# Mutating a nanobody against a pyrroloquinoline quinone biosynthesis protein

The surface covered by this binder combines helices, loops and a little strand, with hydrophobic side chains lying among polar and acidic ones. It belongs to a bacterial pyrroloquinoline quinone biosynthesis protein, and the binder is a 115-residue nanobody. All structures and binding effects described here are computational predictions, and none has been measured in the laboratory.

Target sequence: MKRNSDFMLRDIAGEVVLVPTGQATQQFNGLITLNEVAAFIWKNLDEAGTREQLVKMILDEFEVDQKTAEADVDGFINALKEHDMIVE

Starting nanobody: QVQLQESGGGLVQPGGSLRLSCAASGSITSFLSMGWYRQPPGKQREWVATINVFGGLRYADSVKGRFAISRDNAKNTVYLQMNDLKPEDTAVYYCNAERGKRESWGQGTQVTVSS

Folding the sequences together gives this model.
């Protein structure tokens, strides 16, 4: 899985946001704020490529247990799919 | 069509707290963002707080540090914890959910802050 290239990541005043561009502007009218874990997953999504690798990266970066890491990754990926933000 | 129902409003003294709930009739992950607006007596509706499906939070300046928005996807519910309430927080509070240009609104819940 890979990120949809119509979303640009920006750091604005300490907030990490996705900026819709191109075709994404048809569905999204503004900036999409990401929390810390969501921003980390987005930044590493293409390199990780798989759910299992994302979970491993979360466990290495944050002080969370396996179940929490899995829930965060699954929730984020499902939201991305539902809103057309990743390409399989 | 997802329906939104607010609850938790009431009468409270200055400095008090209330927690508002917004229950959705379906999955809230289908919306990009959900939030709270309020309409003070005799004034236009104003934005209060937003939480998006990715956990991003934004607040109006007038409520920062006093209000906290949160969501529970398993319960399809968004919450607004209101602390250190002031008379100017008196309003009807509305829940809102949006995806692009489509919106859903609740019917509102009254919050009254009075000594």

Numbering is sequential along each chain and follows no antibody scheme. Each mutant is made from the best design so far, called the incumbent, and compared with it.

In the starting model, the binder's CDR1 places Leu32 against target Phe28 and Ile32, while Thr29 hydrogen-bonds to target Glu82 and His83. In CDR2, Asn52 bonds to the backbone of target Thr33, Val53 rests on target Ala79, and Arg58 forms a salt bridge with target Glu15. Binder Phe54 sits in a hydrophobic cluster of target Ile32, Leu34, Phe76, Ala79, Leu80 and Met85. From CDR3, Arg99 reaches target Glu82 and His83.

## F31M

Carrying F31M, the modelled complex appears about as stable as the incumbent, which is kept. Phenylalanine and methionine at this CDR1 position both only graze target His83, so there is little direct contact to lose. Elsewhere, the changes may offset one another: binder Arg99 gains a salt bridge to target Glu82 and Lys101 meets target Asn29, while Thr29 loses its hydrogen bonds and Leu32 leaves target Ile32.

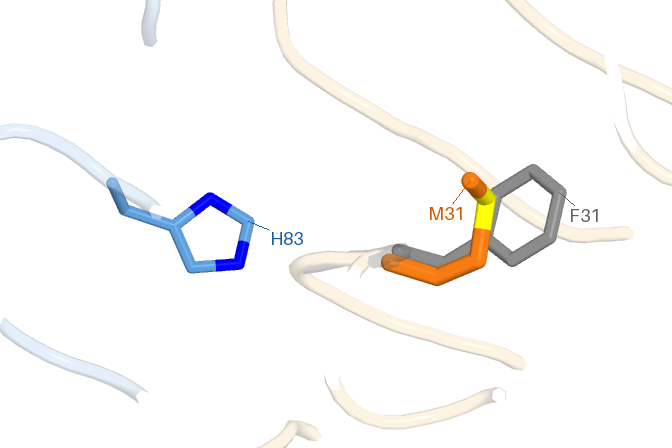
F31M beside target His83, with the old side chain in gray, the new one in orange and the target in blue. These views use one predicted model apiece and draw its polar contacts as dashes; the text counts only contacts that most of the models share.

## L32I/F54W

The L32I/F54W mutant's predicted affinity sinks far below the incumbent's. No reliable bound arrangement emerges, so the new contacts are unknown. Isoleucine keeps CDR1 hydrophobic near target Phe28, whereas tryptophan brings a larger ring to the cluster around binder Phe54. Crowding is plausible, but this pair cannot separate the two effects.

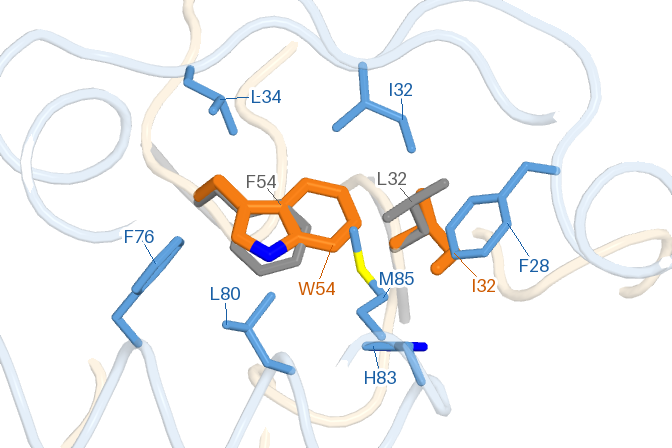
L32I/F54W among target Phe28, Ile32, Leu34, Phe76, Leu80, His83 and Met85.

## F54M/R58I

For F54M/R58I, the affinity prediction is a steep decline from the incumbent. The model cannot place the binder with confidence. Methionine replaces a rigid ring with a flexible chain, and isoleucine lacks the charge that pairs binder Arg58 with target Glu15. Either CDR2 change could be costly.

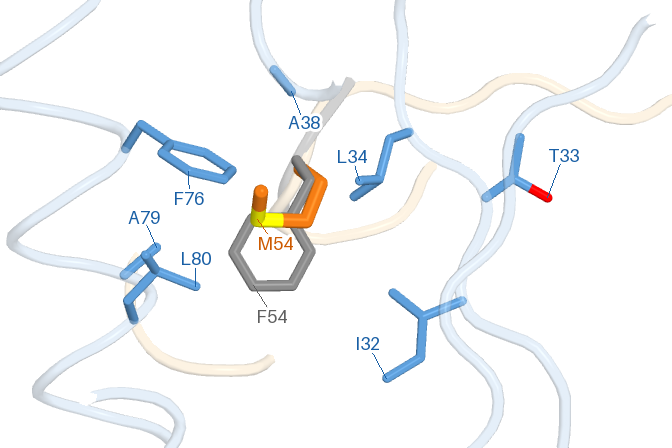
F54M laid onto the incumbent's pose, near target Ile32, Leu34, Phe76, Ala79 and Leu80.

## N52S/F54Q

With N52S/F54Q, the computed complex appears much less stable than the incumbent. Its geometry is uncertain. Serine is shorter than asparagine and may not reach the backbone of target Thr33. Glutamine offers a polar amide to a hydrophobic cluster, where it would probably shed water without finding replacement hydrogen bonds.

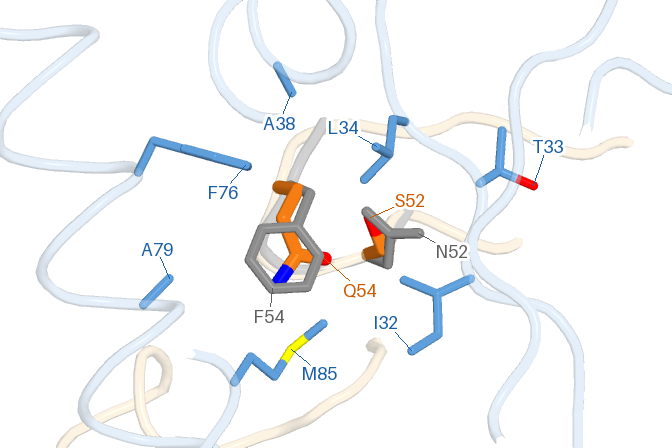
N52S/F54Q laid onto the incumbent's pose, near target Ile32, Thr33, Leu34, Phe76 and Met85.

## L32D

The L32D mutant's affinity is expected to fall below the incumbent's. Binder Leu32 lies against target Phe28 and Ile32, and with aspartate there the model finds no convincing placement. The two side chains are similar in shape, so the likely problem is a negative charge on a nonpolar surface.

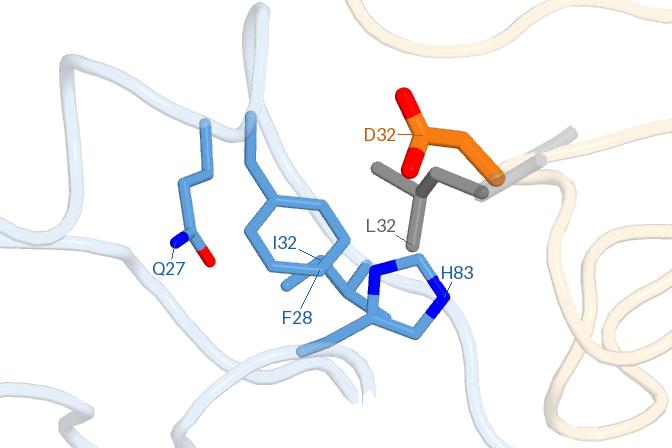
L32D beside target Gln27, Phe28, Ile32 and His83.

## F54H

F54H brings a large predicted decline in affinity from the incumbent. This single mutation leaves the binding mode unresolved. Histidine keeps a flat aromatic ring, but a smaller and more polar one, which suggests that aromaticity alone does not satisfy the cluster around target Leu34 and Phe76.

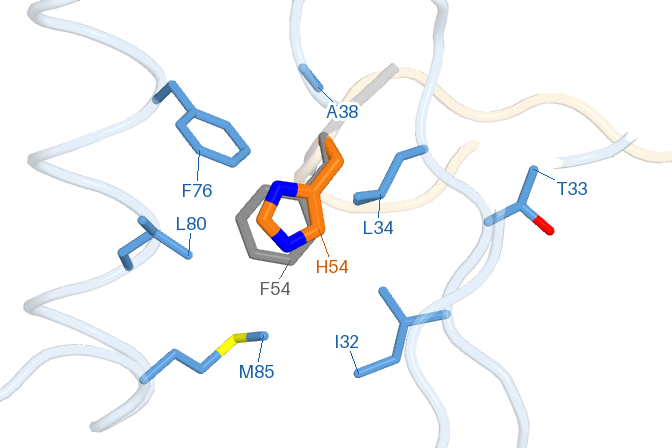
F54H laid onto the incumbent's pose, near target Ile32, Leu34, Phe76, Leu80 and Met85.

## N52Y

Carrying N52Y, the modelled complex appears more stable than the incumbent, and this mutant takes its place. Asparagine's hydrogen bond to the backbone of target Thr33 gives way to a tyrosine ring lying against target Ile32 and Thr33.

CDR2 also gains main-chain hydrogen bonds, from binder Phe54 to target Asn35 and from binder Gly56 to target Thr33. Binder Leu32 now reaches target His83, although Val53 loosens from target Ala79. The ring probably helps both by covering nonpolar surface and by seating the loop where the backbones can pair.

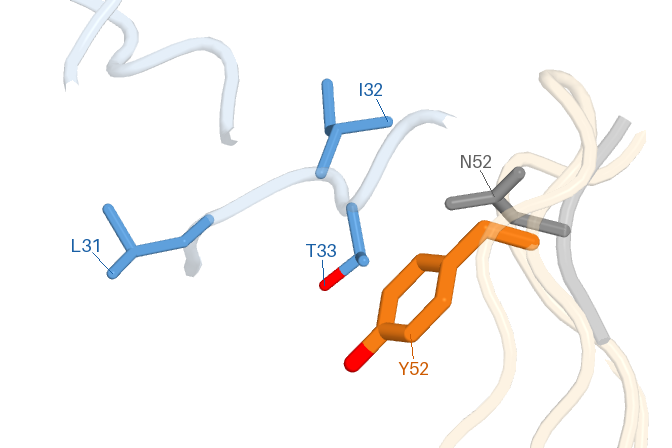
N52Y beside target Leu31, Ile32 and Thr33.

## L32I/R99K

The L32I/R99K mutant's predicted affinity rises above the incumbent's, and both mutations join N52Y. Binder Ile32 keeps leucine's partners, target Phe28, Ile32 and His83. In CDR3, Arg99 had hydrogen-bonded to target Gln27 and His83, whereas Lys99 holds no persistent contact in this model.

The contacts do not explain the gain, and neither mutation can be credited alone. Isoleucine is evidently acceptable here, which points to tryptophan as the likelier problem in L32I/F54W.

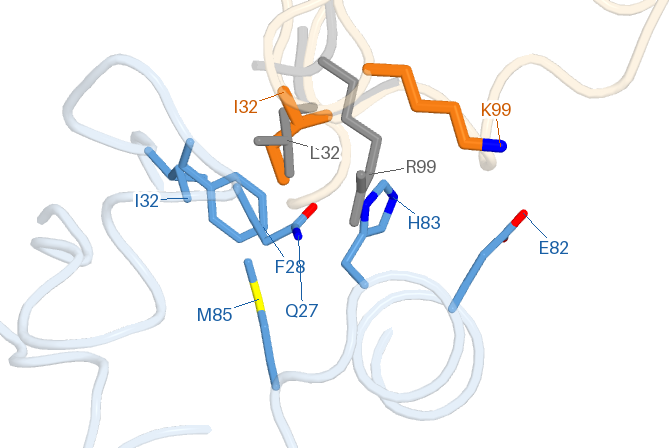
L32I/R99K among target Gln27, Phe28, Ile32, Glu82 and His83.

## Y52M/G56T

For Y52M/G56T, computed affinity declines sharply from the incumbent. Binder Met52 only brushes target Leu31 and Thr33, without tyrosine's close packing. Binder Thr56 rests on target Thr33 but loses the main-chain bond that glycine made. New hydrogen bonds from binder Ser27 to target Glu82 and from Lys99 to target Gln27 apparently cannot make up for the disturbance to CDR2.

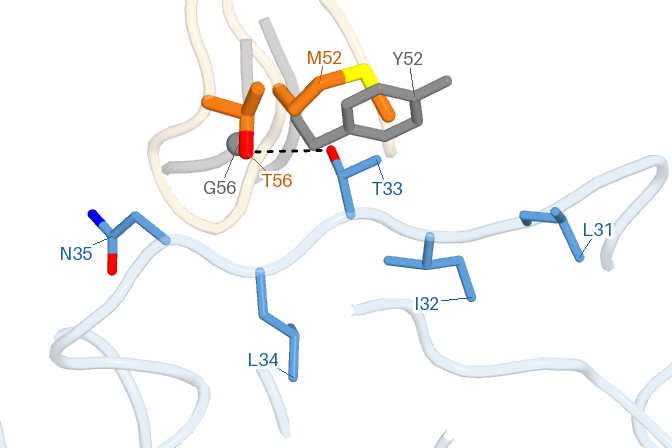
Y52M/G56T along target Leu31, Ile32, Thr33, Leu34 and Asn35.

## F54W

With F54W, the predicted complex appears far less stable than the incumbent. Binder Phe54 both fills the hydrophobic cluster and bonds through its backbone to target Asn35, and tryptophan yields no dependable model of either interaction. This time the mutation stands alone, supporting the inference that the larger ring does not fit.

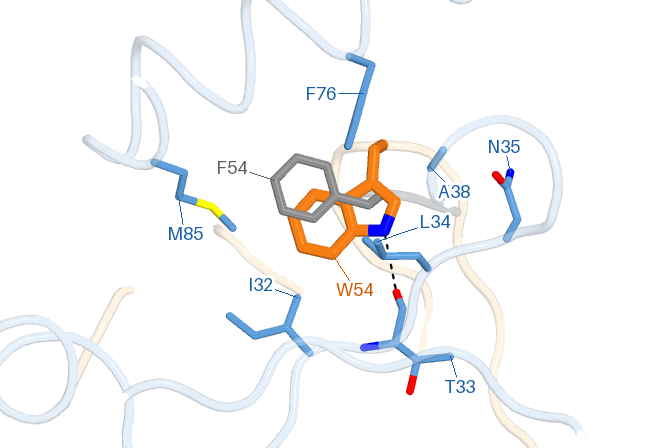
F54W among target Ile32, Leu34, Asn35, Phe76 and Met85.

## Y52L/G56I

The Y52L/G56I mutant's expected affinity drops far below the incumbent's. The binder has no well-defined position. Leucine lacks the broad face that tyrosine lays on target Ile32 and Thr33, and isoleucine may restrict the backbone where glycine bonds to target Thr33. As in Y52M/G56T, the two effects are confounded.

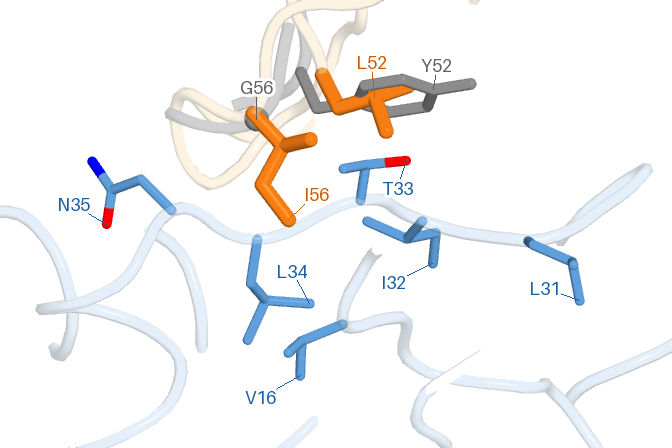
Y52L/G56I laid onto the incumbent's pose, near target Val16, Leu31, Ile32, Thr33 and Asn35.

## F31Y/G55H

For F31Y/G55H, the affinity prediction is an improvement over the incumbent, and both mutations are carried forward. Binder Tyr31, like phenylalanine, makes only glancing contact with target His83. In CDR2, Gly55 scarcely reached target Asn35, but His55 packs against it. Binder Gly100 also gains a main-chain hydrogen bond to target Gln27. Histidine is the more visible contributor, although no mutant tests it alone.

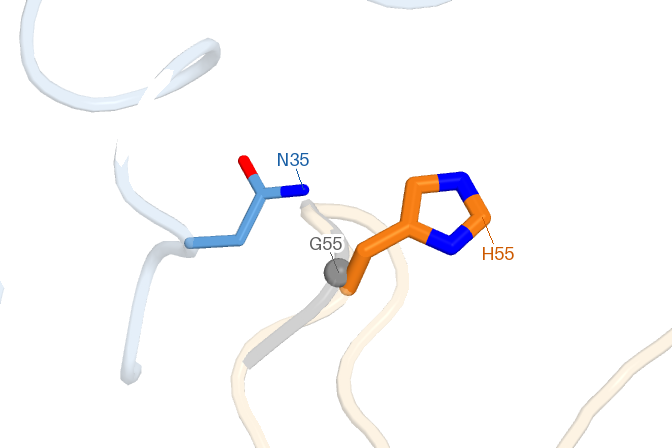
G55H beside target Asn35.

## Y31Q/Y52R

Carrying Y31Q/Y52R, the modelled complex appears much less stable than the incumbent. No trustworthy pose is found. Binder position 31 has little contact and earlier accepted methionine, so suspicion falls on Arg52, which offers a flexible, charged chain where a ring covered target Ile32 and Thr33. A contribution from glutamine cannot be excluded.

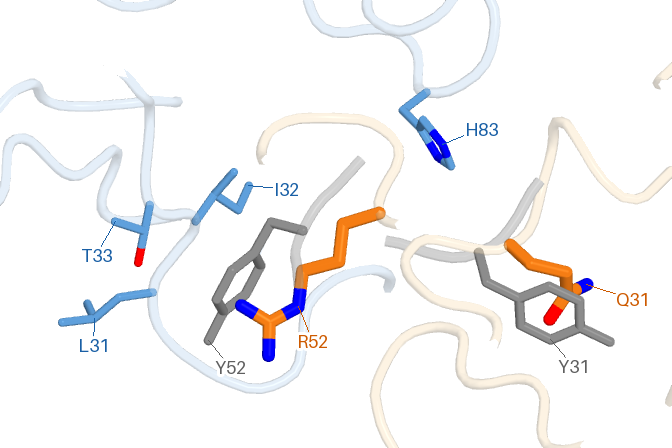
Y31Q/Y52R near target Leu31, Ile32, Thr33 and His83.

## T29R/E98V

The T29R/E98V mutant's predicted affinity sinks well below the incumbent's, a large loss. Binder Arg29 keeps the backbone bond to target His83 but gives up threonine's bond to target Glu82, lying instead against target Asn78 and Ala79. In CDR3, Glu98 only skimmed target Asn29, and Val98 makes no lasting contact.

Binder Lys99, which in the current incumbent packs against target Phe28 and His83 and hydrogen-bonds to the latter, loses these interactions. Binder Ser30, Val53 and Lys101 pick up target Glu82, Ala79 and Gln26, respectively, but seemingly do not compensate. Either mutation could drive the rearrangement.

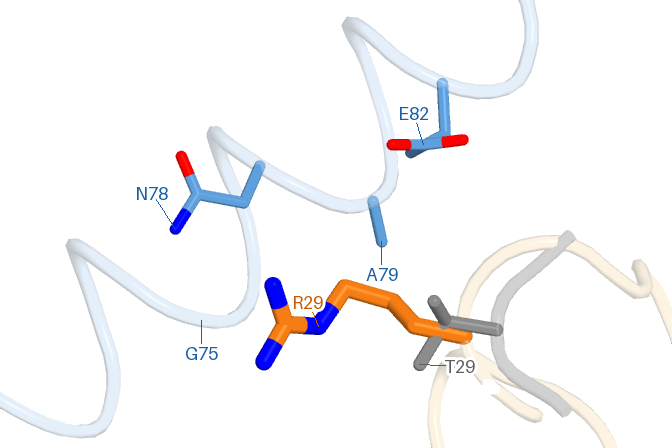
T29R near target Gly75, Asn78, Ala79 and Glu82.

## F54I

F54I gives a severe decline from the incumbent in computed affinity. The model no longer settles on a bound arrangement. Isoleucine is hydrophobic, but short and branched, and probably cannot span the target's cluster as phenylalanine does. Taken with histidine and tryptophan, it suggests that size, shape and polarity all matter here.

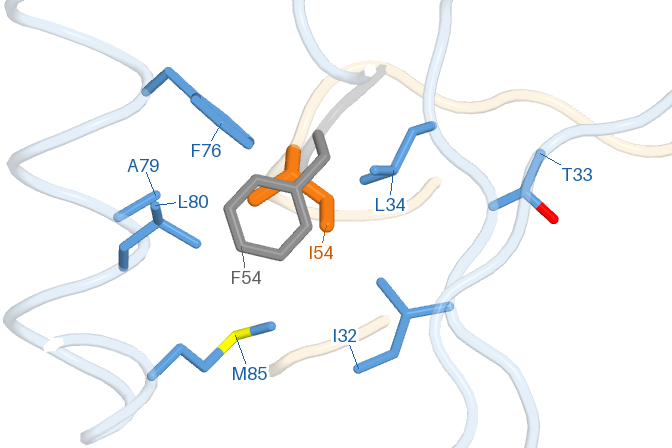
F54I among target Ile32, Leu34, Phe76, Ala79, Leu80 and Met85.

## Y52I/V53Y

With Y52I/V53Y, the predicted complex appears far less stable than the incumbent. Its contacts cannot be assigned with confidence. Isoleucine removes the ring from target Ile32 and Thr33, while tyrosine adds bulk where binder Val53 lightly touches target Ala79 and His83. Lost packing, crowding or both could be responsible.

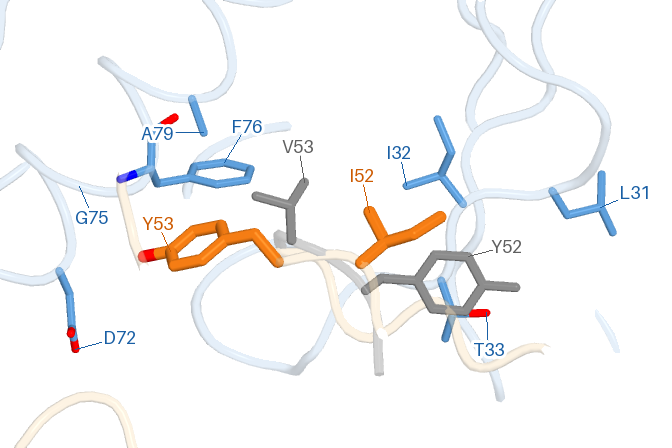
Y52I/V53Y among target Ile32, Thr33, Asp72, Gly75, Phe76 and Ala79.

## The resulting design

The best design overall carries F31Y/L32I/N52Y/G55H/R99K. It is predicted to bind far better than the starting nanobody, and its interface is modelled with confidence.

Final nanobody: QVQLQESGGGLVQPGGSLRLSCAASGSITSYISMGWYRQPPGKQREWVATIYVFHGLRYADSVKGRFAISRDNAKNTVYLQMNDLKPEDTAVYYCNAEKGKRESWGQGTQVTVSS

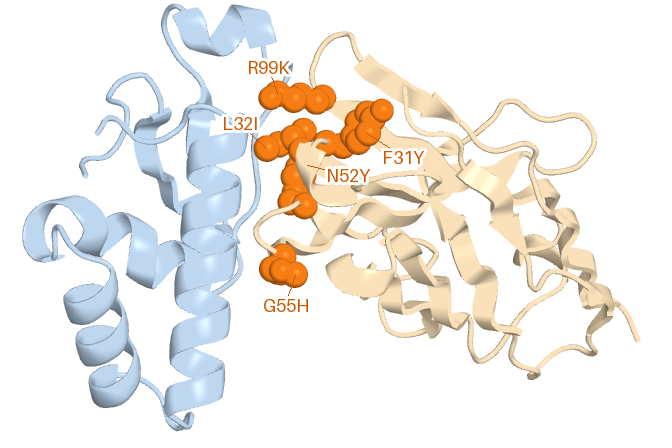
The final complex, with the target in pale blue, the binder in pale orange and the mutated side chains as orange spheres.

## What this target wants from a binder

Above all, the predictions favor phenylalanine at binder position 54, in the hydrophobic cluster around target Leu34 and Phe76. Tryptophan, histidine and isoleucine each fare much worse alone, as do methionine and glutamine in double mutants.

They also favor tyrosine at binder position 52, covering target Ile32 and Thr33, and glycine at 56, with CDR2 paired to the target's backbone. Every replacement of Tyr52 or Gly56 does poorly, though always alongside another mutation. Histidine at 55 adds contact with target Asn35, and Arg58 supplies a charge for target Glu15, but neither is tested alone.

In CDR1, the models favor an aliphatic side chain at position 32, against target Phe28 and Ile32, and retain Thr29 for hydrogen bonds to target Glu82 and His83. Position 31 appears more permissive. In CDR3, the best design sets Lys99 against target His83 and pairs the Gly100 backbone with target Gln27.

The changes to avoid, according to these predictions, are a negative charge at binder position 32, any of the tested departures from phenylalanine at 54, and mutations that disturb the close fit of CDR2 along target Ile32 to Asn35.